An arginine on a helix of the target, a ubiquitin-like domain-containing protein from Wallemia, sat among heavy-chain (HC) and light-chain (LC) residues of the starting antibody Fv. Every structure and effect on binding described here came from computation, not experiment.

Target: MAENSETNANDGKVNLKVAYSQGGSEDEIQFSVKPTTKLGKIFAAFCQRTGQDPATVRFTFNGDRLEADDTVKQHEIEDDDQIQAHVAQIGGQ

Starting Fv: VH: EVQLVESGGGLVQPGGSLRLSCAASGFTGDGDDVHWVRQAPGKGLEWVASINMYVGAKSYADSVKGRFTISADTSKNTAYLQMNSLRAEDTAVYYCAREKYKYDTSSGRYVPEATYWGQGTLVTVSS VL: DIQMTQSPSSLSASVGDRVTITCRASQSIIDYLAWYQQKPGKAPKLLIYSASSLQSGVPSRFSGSRSGTDFTLTISSLQPEDFATYYCQQNFLAPWTFGQGTKVEIK

This is the structural model for those sequences.
């Protein structure tokens, strides 16, 4: 059950998730990226899909704040790992 | 000149599989999304799945989760929809659509810059 | 999921008529609403994006507007080539859902 295949990925890609809470619901978006991918590309695609202003979302991995110029490899993010997106309070209440 | 061409449709029995392709030409390689949208005969449009071509962000409609898998091959500028465990209700014309987004500093959001559609490919699931 | 409720499902109109189609979102989608036109056997064609912005090459008789979660497509003077089915779509959050469509027919 916790036994993922090694990242013996034939294409060298890492399958990761970005999890977030919005309106009391929790959800996640799956990504498939190279270890050299800049995290900013992930953040941009996340914000585009969730309707979030990039300036208002903070991302963490294992409690550490992530920055747009960091890479997936730099933070040792591996298959099935989860990035947490901390979305701003939603306006309208 | 931007063109999208879908392929891979056809007649298949229930429980069968098909792989659809959406090949693009004329795009510059920015972080575009590809969407699959289907239309059953005489019915409206139904969004099926999407993928970001470069970071592989994926989303699926509930009606296809677990049965369909979207993927991309950036070297061929092509997205794929692998359709397994097909059912009669999956019968439809399948369109691919490609959206380019840019960040709009005045609104603080990503907005569509352009949207392109293919001609569609027919999938018929029938015994 | 965000539900898009489109009305009417069909309407009959004459050339020159002003036509109004409405779409209501089940929650706020800000301006993230597109309007599409589809003719039989053809792919959908984008008319309006961001609720009110006219896509390049689309005639100015088409316009879109928003009031809260209510959205309107207006055709100010219907032309023969405007007989088609029209769909709204929210593109605020995945899954990006469509309204059920409005068929505009000649009276």
């Amino acid at each position: 059950m916790a036994e993922n295949s090694e990242t013996n990925a034939n294409d060298g890609k890492v399958n990761l998730k970005v999890a977030y809470s919005q309106g009391g619901s929790e959800d996640e978006i799956q990504f498939s990226v190279k270890p050299t991918t800049k995290l900013g590309k992930i953040f941009a695609a996340f914000c585009q899909r969730t309707g979030q202003d990039p300036a208002t979302v903070r991302f963490t991995f294992n409690g550490d704040r992530l920055e747009a110029d960091d890479t997936v490899k730099q933070h040792e993010i591996e298959d099935d790992d989860q990035i947490q997106a901390h979305v701003a309070q939603i306006g309208g209440q | 000149e931007v063109q999208l061409v879908e392929s891979g449709g056809g007649l298949v029995q229930p429980g069968g599989s098909l792989r659809l392709s959406c090949a693009a030409s004329g795009f510059t390689g920015d972080g575009d999304d590809v969407h699959w949208v289907r239309q059953a005969p005489g019915k409206g449009l139904e969004w099926v799945a999407s993928i970001n071509m470069y970071v592989g962000a994926k989303s699926y409609a509930d009606s296809v989760k677990g049965r369909f898998t979207i993927s991309a091959d950036t070297s061929k500028n092509t997205a794929y929809l692998q359709m397994n465990s097909l059912r009669a209700e999956d019968t439809a014309v399948y369109y691919c659509a490609r959206e380019k987004y840019k960040y709009d500093t005045s609104s603080g959001r990503y907005v569509p810059e352009a949207t392109y559609w293919g001609q569609g490919t027919l999938v018929t699931v029938s015994s | 999921d965000i539900q898009m409720t489109q009305s009417p499902s069909s309407l009959s109109a004459s050339v020159g008529d002003r036509v109004t189609i409405t779409c209501r979102a089940s929650q706020s989608i800000i301006d993230y609403l597109a309007w599409y036109q589809q003719k039989p056997g053809k792919a959908p064609k984008l008319l309006i994006y961001s609720a009110s912005s006219l896509q390049s090459g689309v005639p100015s008789r088409f316009s879109g507007s928003r009031s809260g979660t209510d959205f309107t497509l207006t055709i100010s003077s219907l032309q023969p080539e405007d007989f088609a089915t029209y769909y709204c779509q929210q593109n605020f959050l995945a899954p990006w859902t469509f309204g059920q469509g409005t068929k505009v027919e000649i009276k």

Numbering runs sequentially along each chain, and residues without an HC or LC label are the target's. The arginine, R49, formed a salt bridge with HC D33 and hydrogen bonds with HC S50, HC S59 and the backbones of HC A57 and LC A94, while LC W96 lay against it. CDR-H2 also paired with the strand from Q30 to S32.

The first design combined HC Y54E and HC K58R in CDR-H2. The tyrosine had grazed S32, and the lysine had shared a backbone hydrogen bond with Q30. The pair ranked higher than the start and became the current lead. HC E54 formed a salt bridge with K41, while HC R58 kept the backbone bond and rested against Q30. Charge pairing probably helped, though neither swap was tested alone.

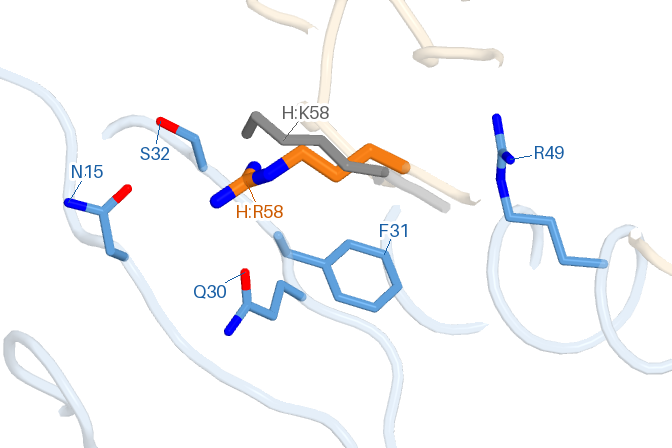
HC K58R, old side chain gray and new orange, with target residues including Q30, F31 and S32 in blue. These views use one predicted model apiece and draw its polar contacts as dashes; the text follows the consensus of the predictions, so the two can differ.

HC G31D replaced a CDR-H1 glycine that had no steady target contact. The modelled interaction got stronger, and this became the current lead. The aspartate gave K41 another salt bridge, plausibly a good match for its positive charge. Elsewhere, HC V55 reached I42, and HC R58 and HC Y103 hydrogen-bonded to the backbones of F31 and G40, respectively.

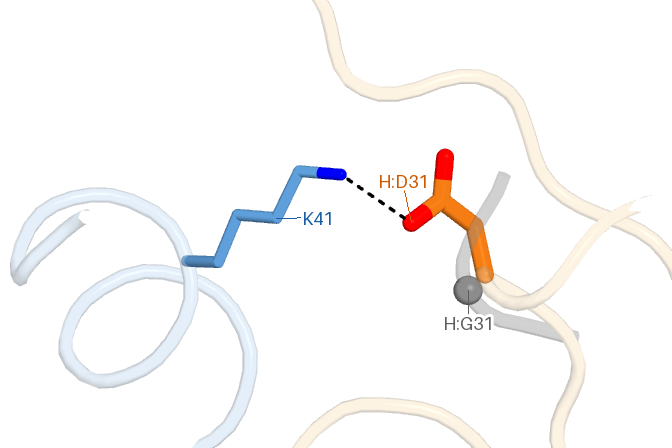
HC G31D with target K41.

Next came HC R58Y, HC S59W, HC R109N and LC W96Y. HC R58 had bonded to the strand, HC S59 and LC W96 had contacted R49, and HC R109 had paired with D53 beside P54. The set was computed to be strongly unfavorable. The pose shifted, HC W59 lay against R49, and the other new residues made only glancing contacts. The salt bridges from HC D31 and HC D33 disappeared, suggesting that the added bulk had disturbed the polar network.

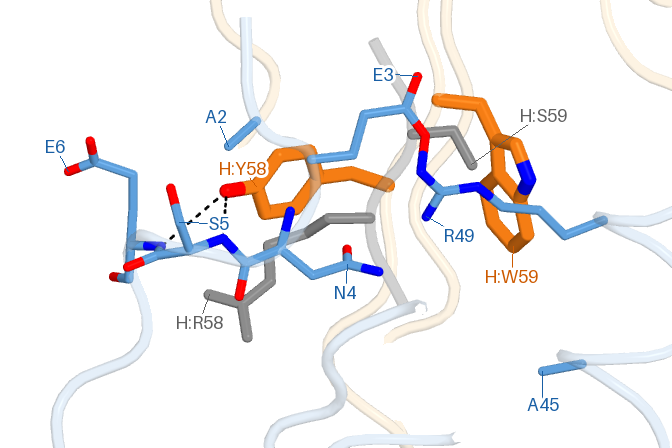
HC R58Y and HC S59W with target A45, R49 and the stretch from A2 to E6.

LC L93R changed a CDR-L3 leucine that leaned on T50. The ranking stayed about level, so the lead was kept. Arginine leaned on T50 too, apparently gaining nothing from its charge.

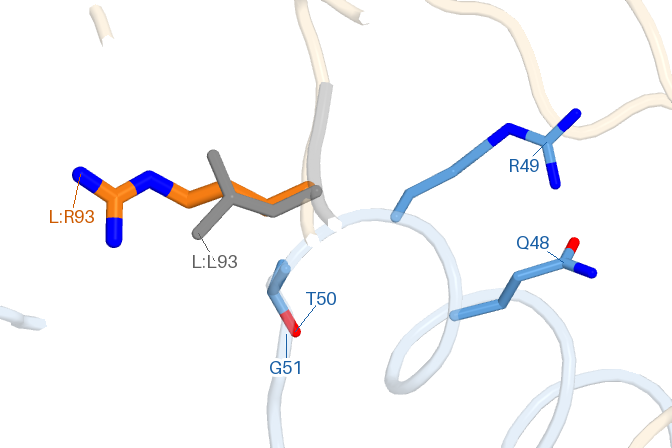
LC L93R with target Q48, R49, T50 and G51.

HC T105S trimmed a CDR-H3 threonine with no lasting target contact. It was computed to be roughly neutral and was not adopted. Serine also stayed clear of the target. The bonds to the F31 and G40 backbones lapsed, which suggested they mattered little.

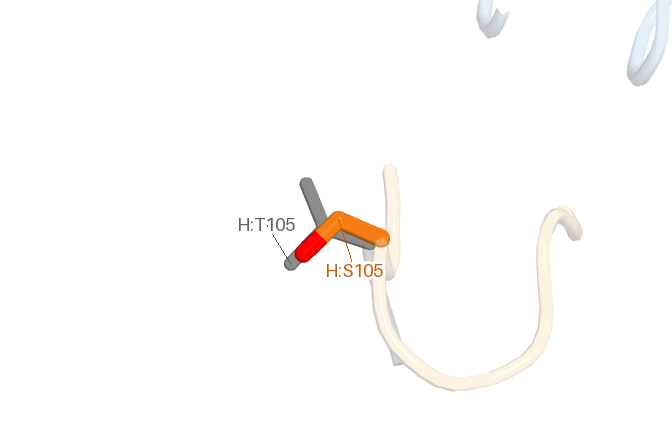
HC T105S, with no target residue near enough to draw.

Another design joined HC S50R, HC S59A, HC Y103F and HC G108S. Both serines had hydrogen-bonded to R49, the tyrosine had touched G40, K41 and A44, and the glycine had skimmed A44 and P54. The modelled interaction became much weaker. In a different pose, HC R50 bonded to Q48, HC F103 met A68, and the other two lacked steady contacts. Replacing R49's hydroxyl partners while adding a like charge may have displaced the Fv.

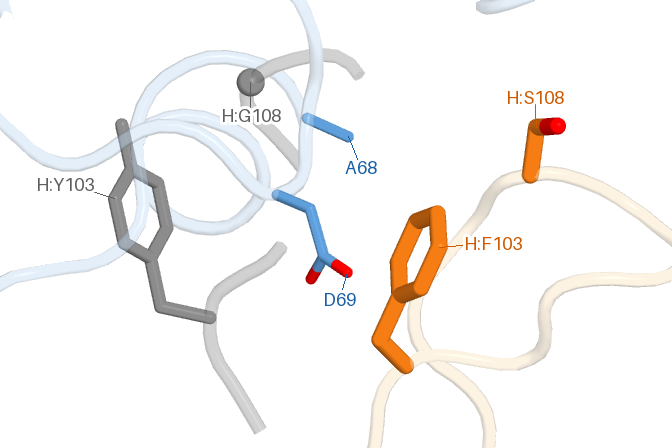
HC Y103F and HC G108S with target A68 and D69, the old binder overlaid on the new pose.

HC Y103E on its own removed the ring that lay along G40, K41 and A44 and bonded to the G40 backbone. The design ranked alongside the lead without replacing it. Glutamate found no partner, and HC D31 lost its salt bridge. New hydrogen bonds from HC D33 to Q48 and from HC R109 to the G51 backbone may have compensated.

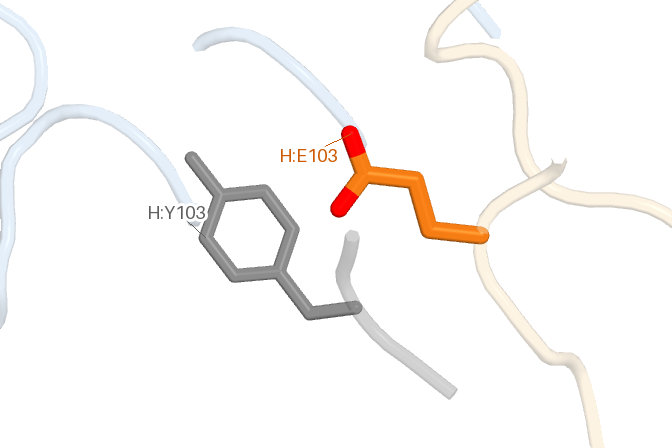
HC Y103E, the old binder overlaid on the new pose, with no target residue near enough to draw.

HC Y101H and LC L93T altered a tyrosine that touched and hydrogen-bonded to Q48, and the leucine against T50. The modelled interaction was essentially unchanged, and the lead stood. Histidine preserved the Q48 contacts, while threonine kept T50 and bonded to the R49 backbone. That gain may have been offset as HC D31 let go of K41.

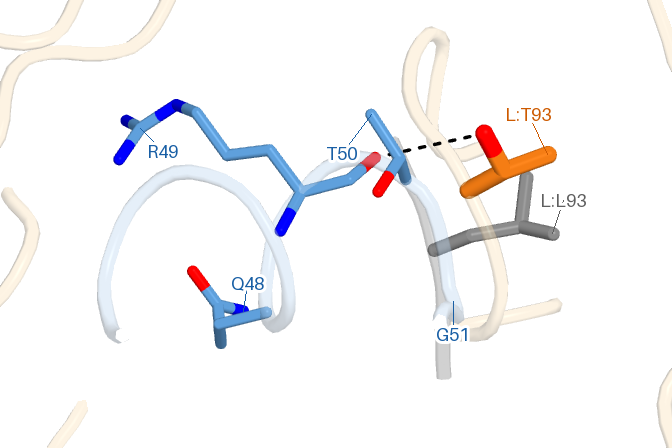
LC L93T with target Q48, R49, T50 and G51.

HC D33E, HC G56S, HC S107T and HC G108R were then applied together. The aspartate had paired with R49, HC G56 had brushed the strand, and the other two had lain loosely near P54. This design ranked far lower. HC E33 kept the salt bridge and bonded to Q48, HC S56 met S32, HC R108 paired with D53, and HC T107 made no steady contact. However, HC R58 lost its strand hydrogen bonds. Perhaps the loops needed the small size or flexibility of a glycine.

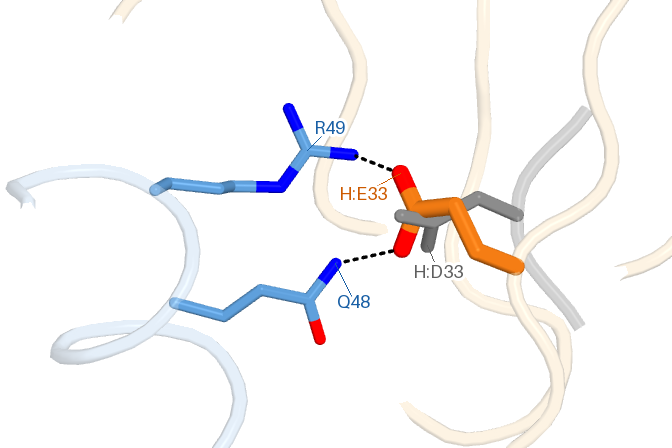
HC D33E with target Q48 and R49.

HC Y101S and HC Y110L shrank two CDR-H3 tyrosines, the first bonded to Q48, the second lying over A44 and A45 and bonded to the K41 backbone. The computed effect was negligible, and the lead stayed. Serine only grazed Q48, but leucine covered it along with both alanines. A nonpolar side chain seemed enough for this part of the helix.

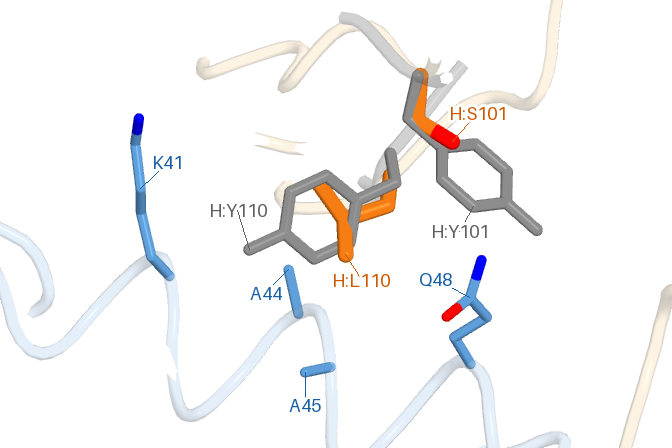
HC Y110L and HC Y101S with target K41, A44, A45 and Q48.

HC A57I was paired with LC F92S. The alanine had nestled against F31 and R49, and the phenylalanine had covered G51. The combination was computed to be unfavorable. Isoleucine additionally reached I29 and A45, while serine made only faint contact with Q48. R49 lost its bonds to HC D33, HC S50 and the HC 57 backbone, so the branched side chain may have crowded it, although the lost ring could also have mattered.

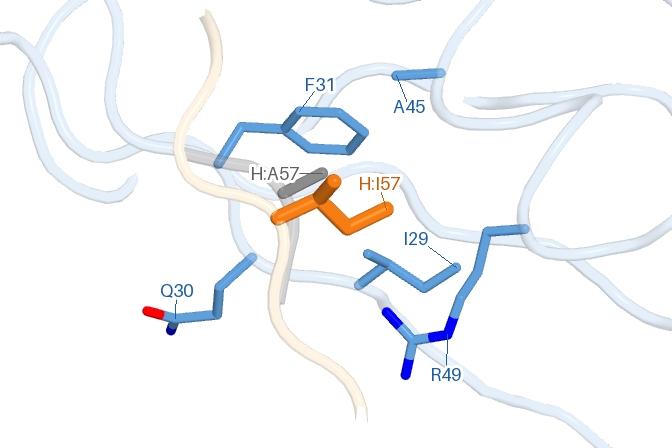
HC A57I with target I29, Q30, F31, A45 and R49.

HC D31Y and HC R58T replaced the aspartate paired with K41 and the arginine bonded to the strand. The ranking hardly moved, and neither was kept. Tyrosine spread over K41, A44 and A45 and bonded to the A45 backbone, while threonine merely brushed R49. The ring's coverage may have balanced the lost contacts, which included those of HC Y103 with G40 and K41.

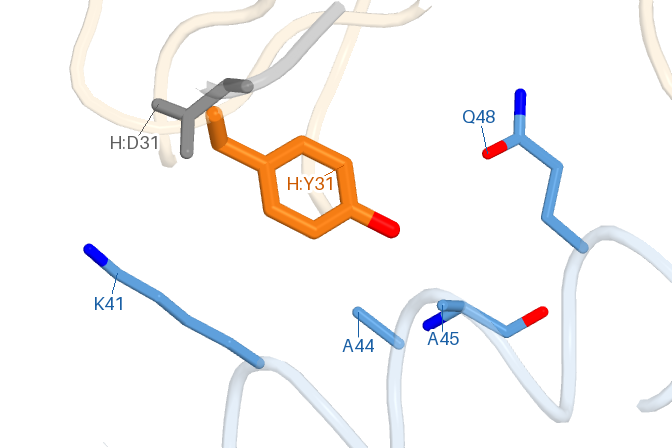
HC D31Y with target K41, A44, A45 and Q48.

HC M53L exchanged a CDR-H2 methionine that just reached K13. The modelled interaction held about steady, leaving the lead in place. Leucine had no stable contact, consistent with a peripheral position. HC R58 again lost its strand bonds, so that loss alone was unlikely to explain the earlier drops.

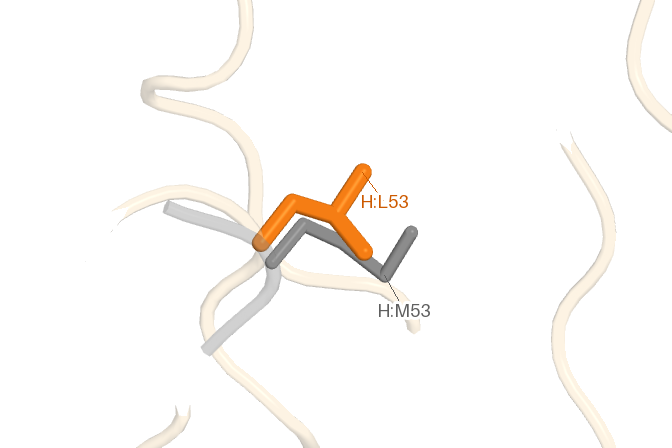
HC M53L, with no target residue near enough to draw.

HC Y101E and HC G108Q changed the tyrosine at Q48 and the glycine near A44 and P54. They were computed to be very unfavorable. Neither new residue held on to the target, and HC D31 and HC R58 lost their polar bonds. Since serine had been tolerated at HC 101, the added charge or the loss of glycine seemed likelier causes than the missing ring.

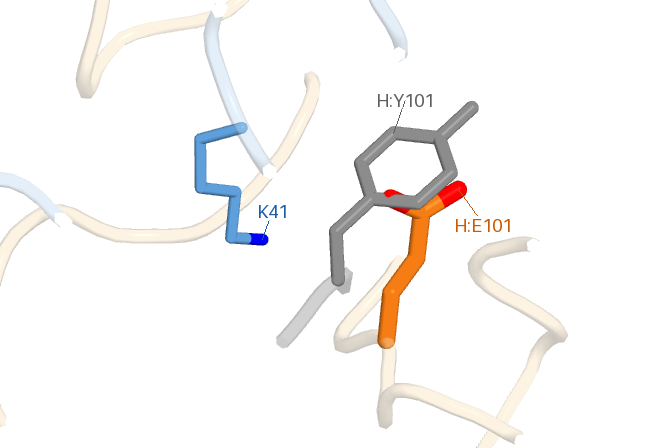
HC Y101E with target K41, the old binder overlaid on the new pose.

HC N52H, HC E99V, HC Y101S and LC L93R formed the next design. The asparagine had grazed R49, the glutamate had no steady contact, the tyrosine had bonded to Q48, and the leucine had touched T50. The set ranked higher and became the current lead. HC H52 and LC R93 kept their predecessors' contacts, while HC V99 and HC S101 made none. HC Y110 gained contact with K41, and HC S50 lost its bond to R49. These contacts did not explain the improvement.

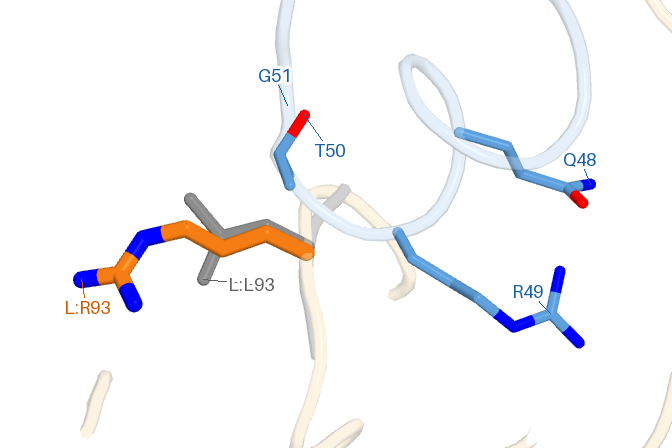
LC L93R with target Q48, R49, T50 and G51.

That design was the best overall, ranking far above the start with a confidently predicted interface. It carried HC G31D, HC N52H, HC Y54E, HC K58R, HC E99V, HC Y101S and LC L93R.

Final Fv: VH: EVQLVESGGGLVQPGGSLRLSCAASGFTGDDDDVHWVRQAPGKGLEWVASIHMEVGARSYADSVKGRFTISADTSKNTAYLQMNSLRAEDTAVYYCARVKSKYDTSSGRYVPEATYWGQGTLVTVSS VL: DIQMTQSPSSLSASVGDRVTITCRASQSIIDYLAWYQQKPGKAPKLLIYSASSLQSGVPSRFSGSRSGTDFTLTISSLQPEDFATYYCQQNFRAPWTFGQGTKVEIK

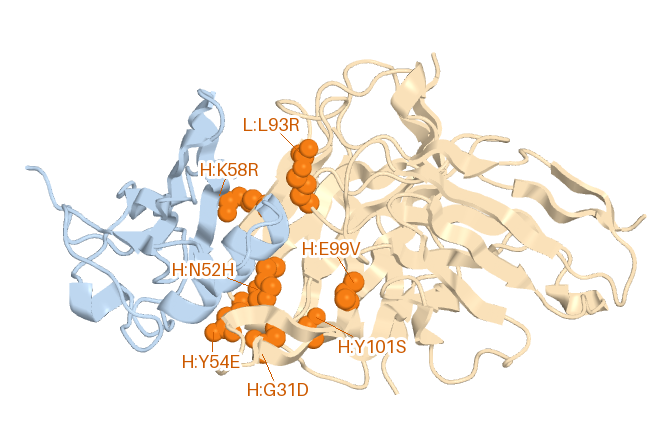
The final complex, target pale blue and binder pale orange, with side chains that differ from the start as orange spheres.

The predictions favored holding R49 with an acid at HC 33, a small residue at HC 57, the backbone of LC A94 and the ring of LC W96. They favored acids at HC 31 and HC 54 for K41, although tyrosine at HC 31 was tolerated alongside another swap. HC V55 supplied nonpolar contact and backbone pairing along the strand, tyrosine or leucine at HC 110 covered A44 and A45, and HC R109 paired with D53. HC 93-adjacent contacts aside, LC 93, HC 53, HC 103 and HC 105 accepted single swaps with little predicted change. The predictions argued against crowding R49, placing positive charge at HC 50, or replacing HC S59 or HC G108, though each of these cautions rested on designs with several swaps at once.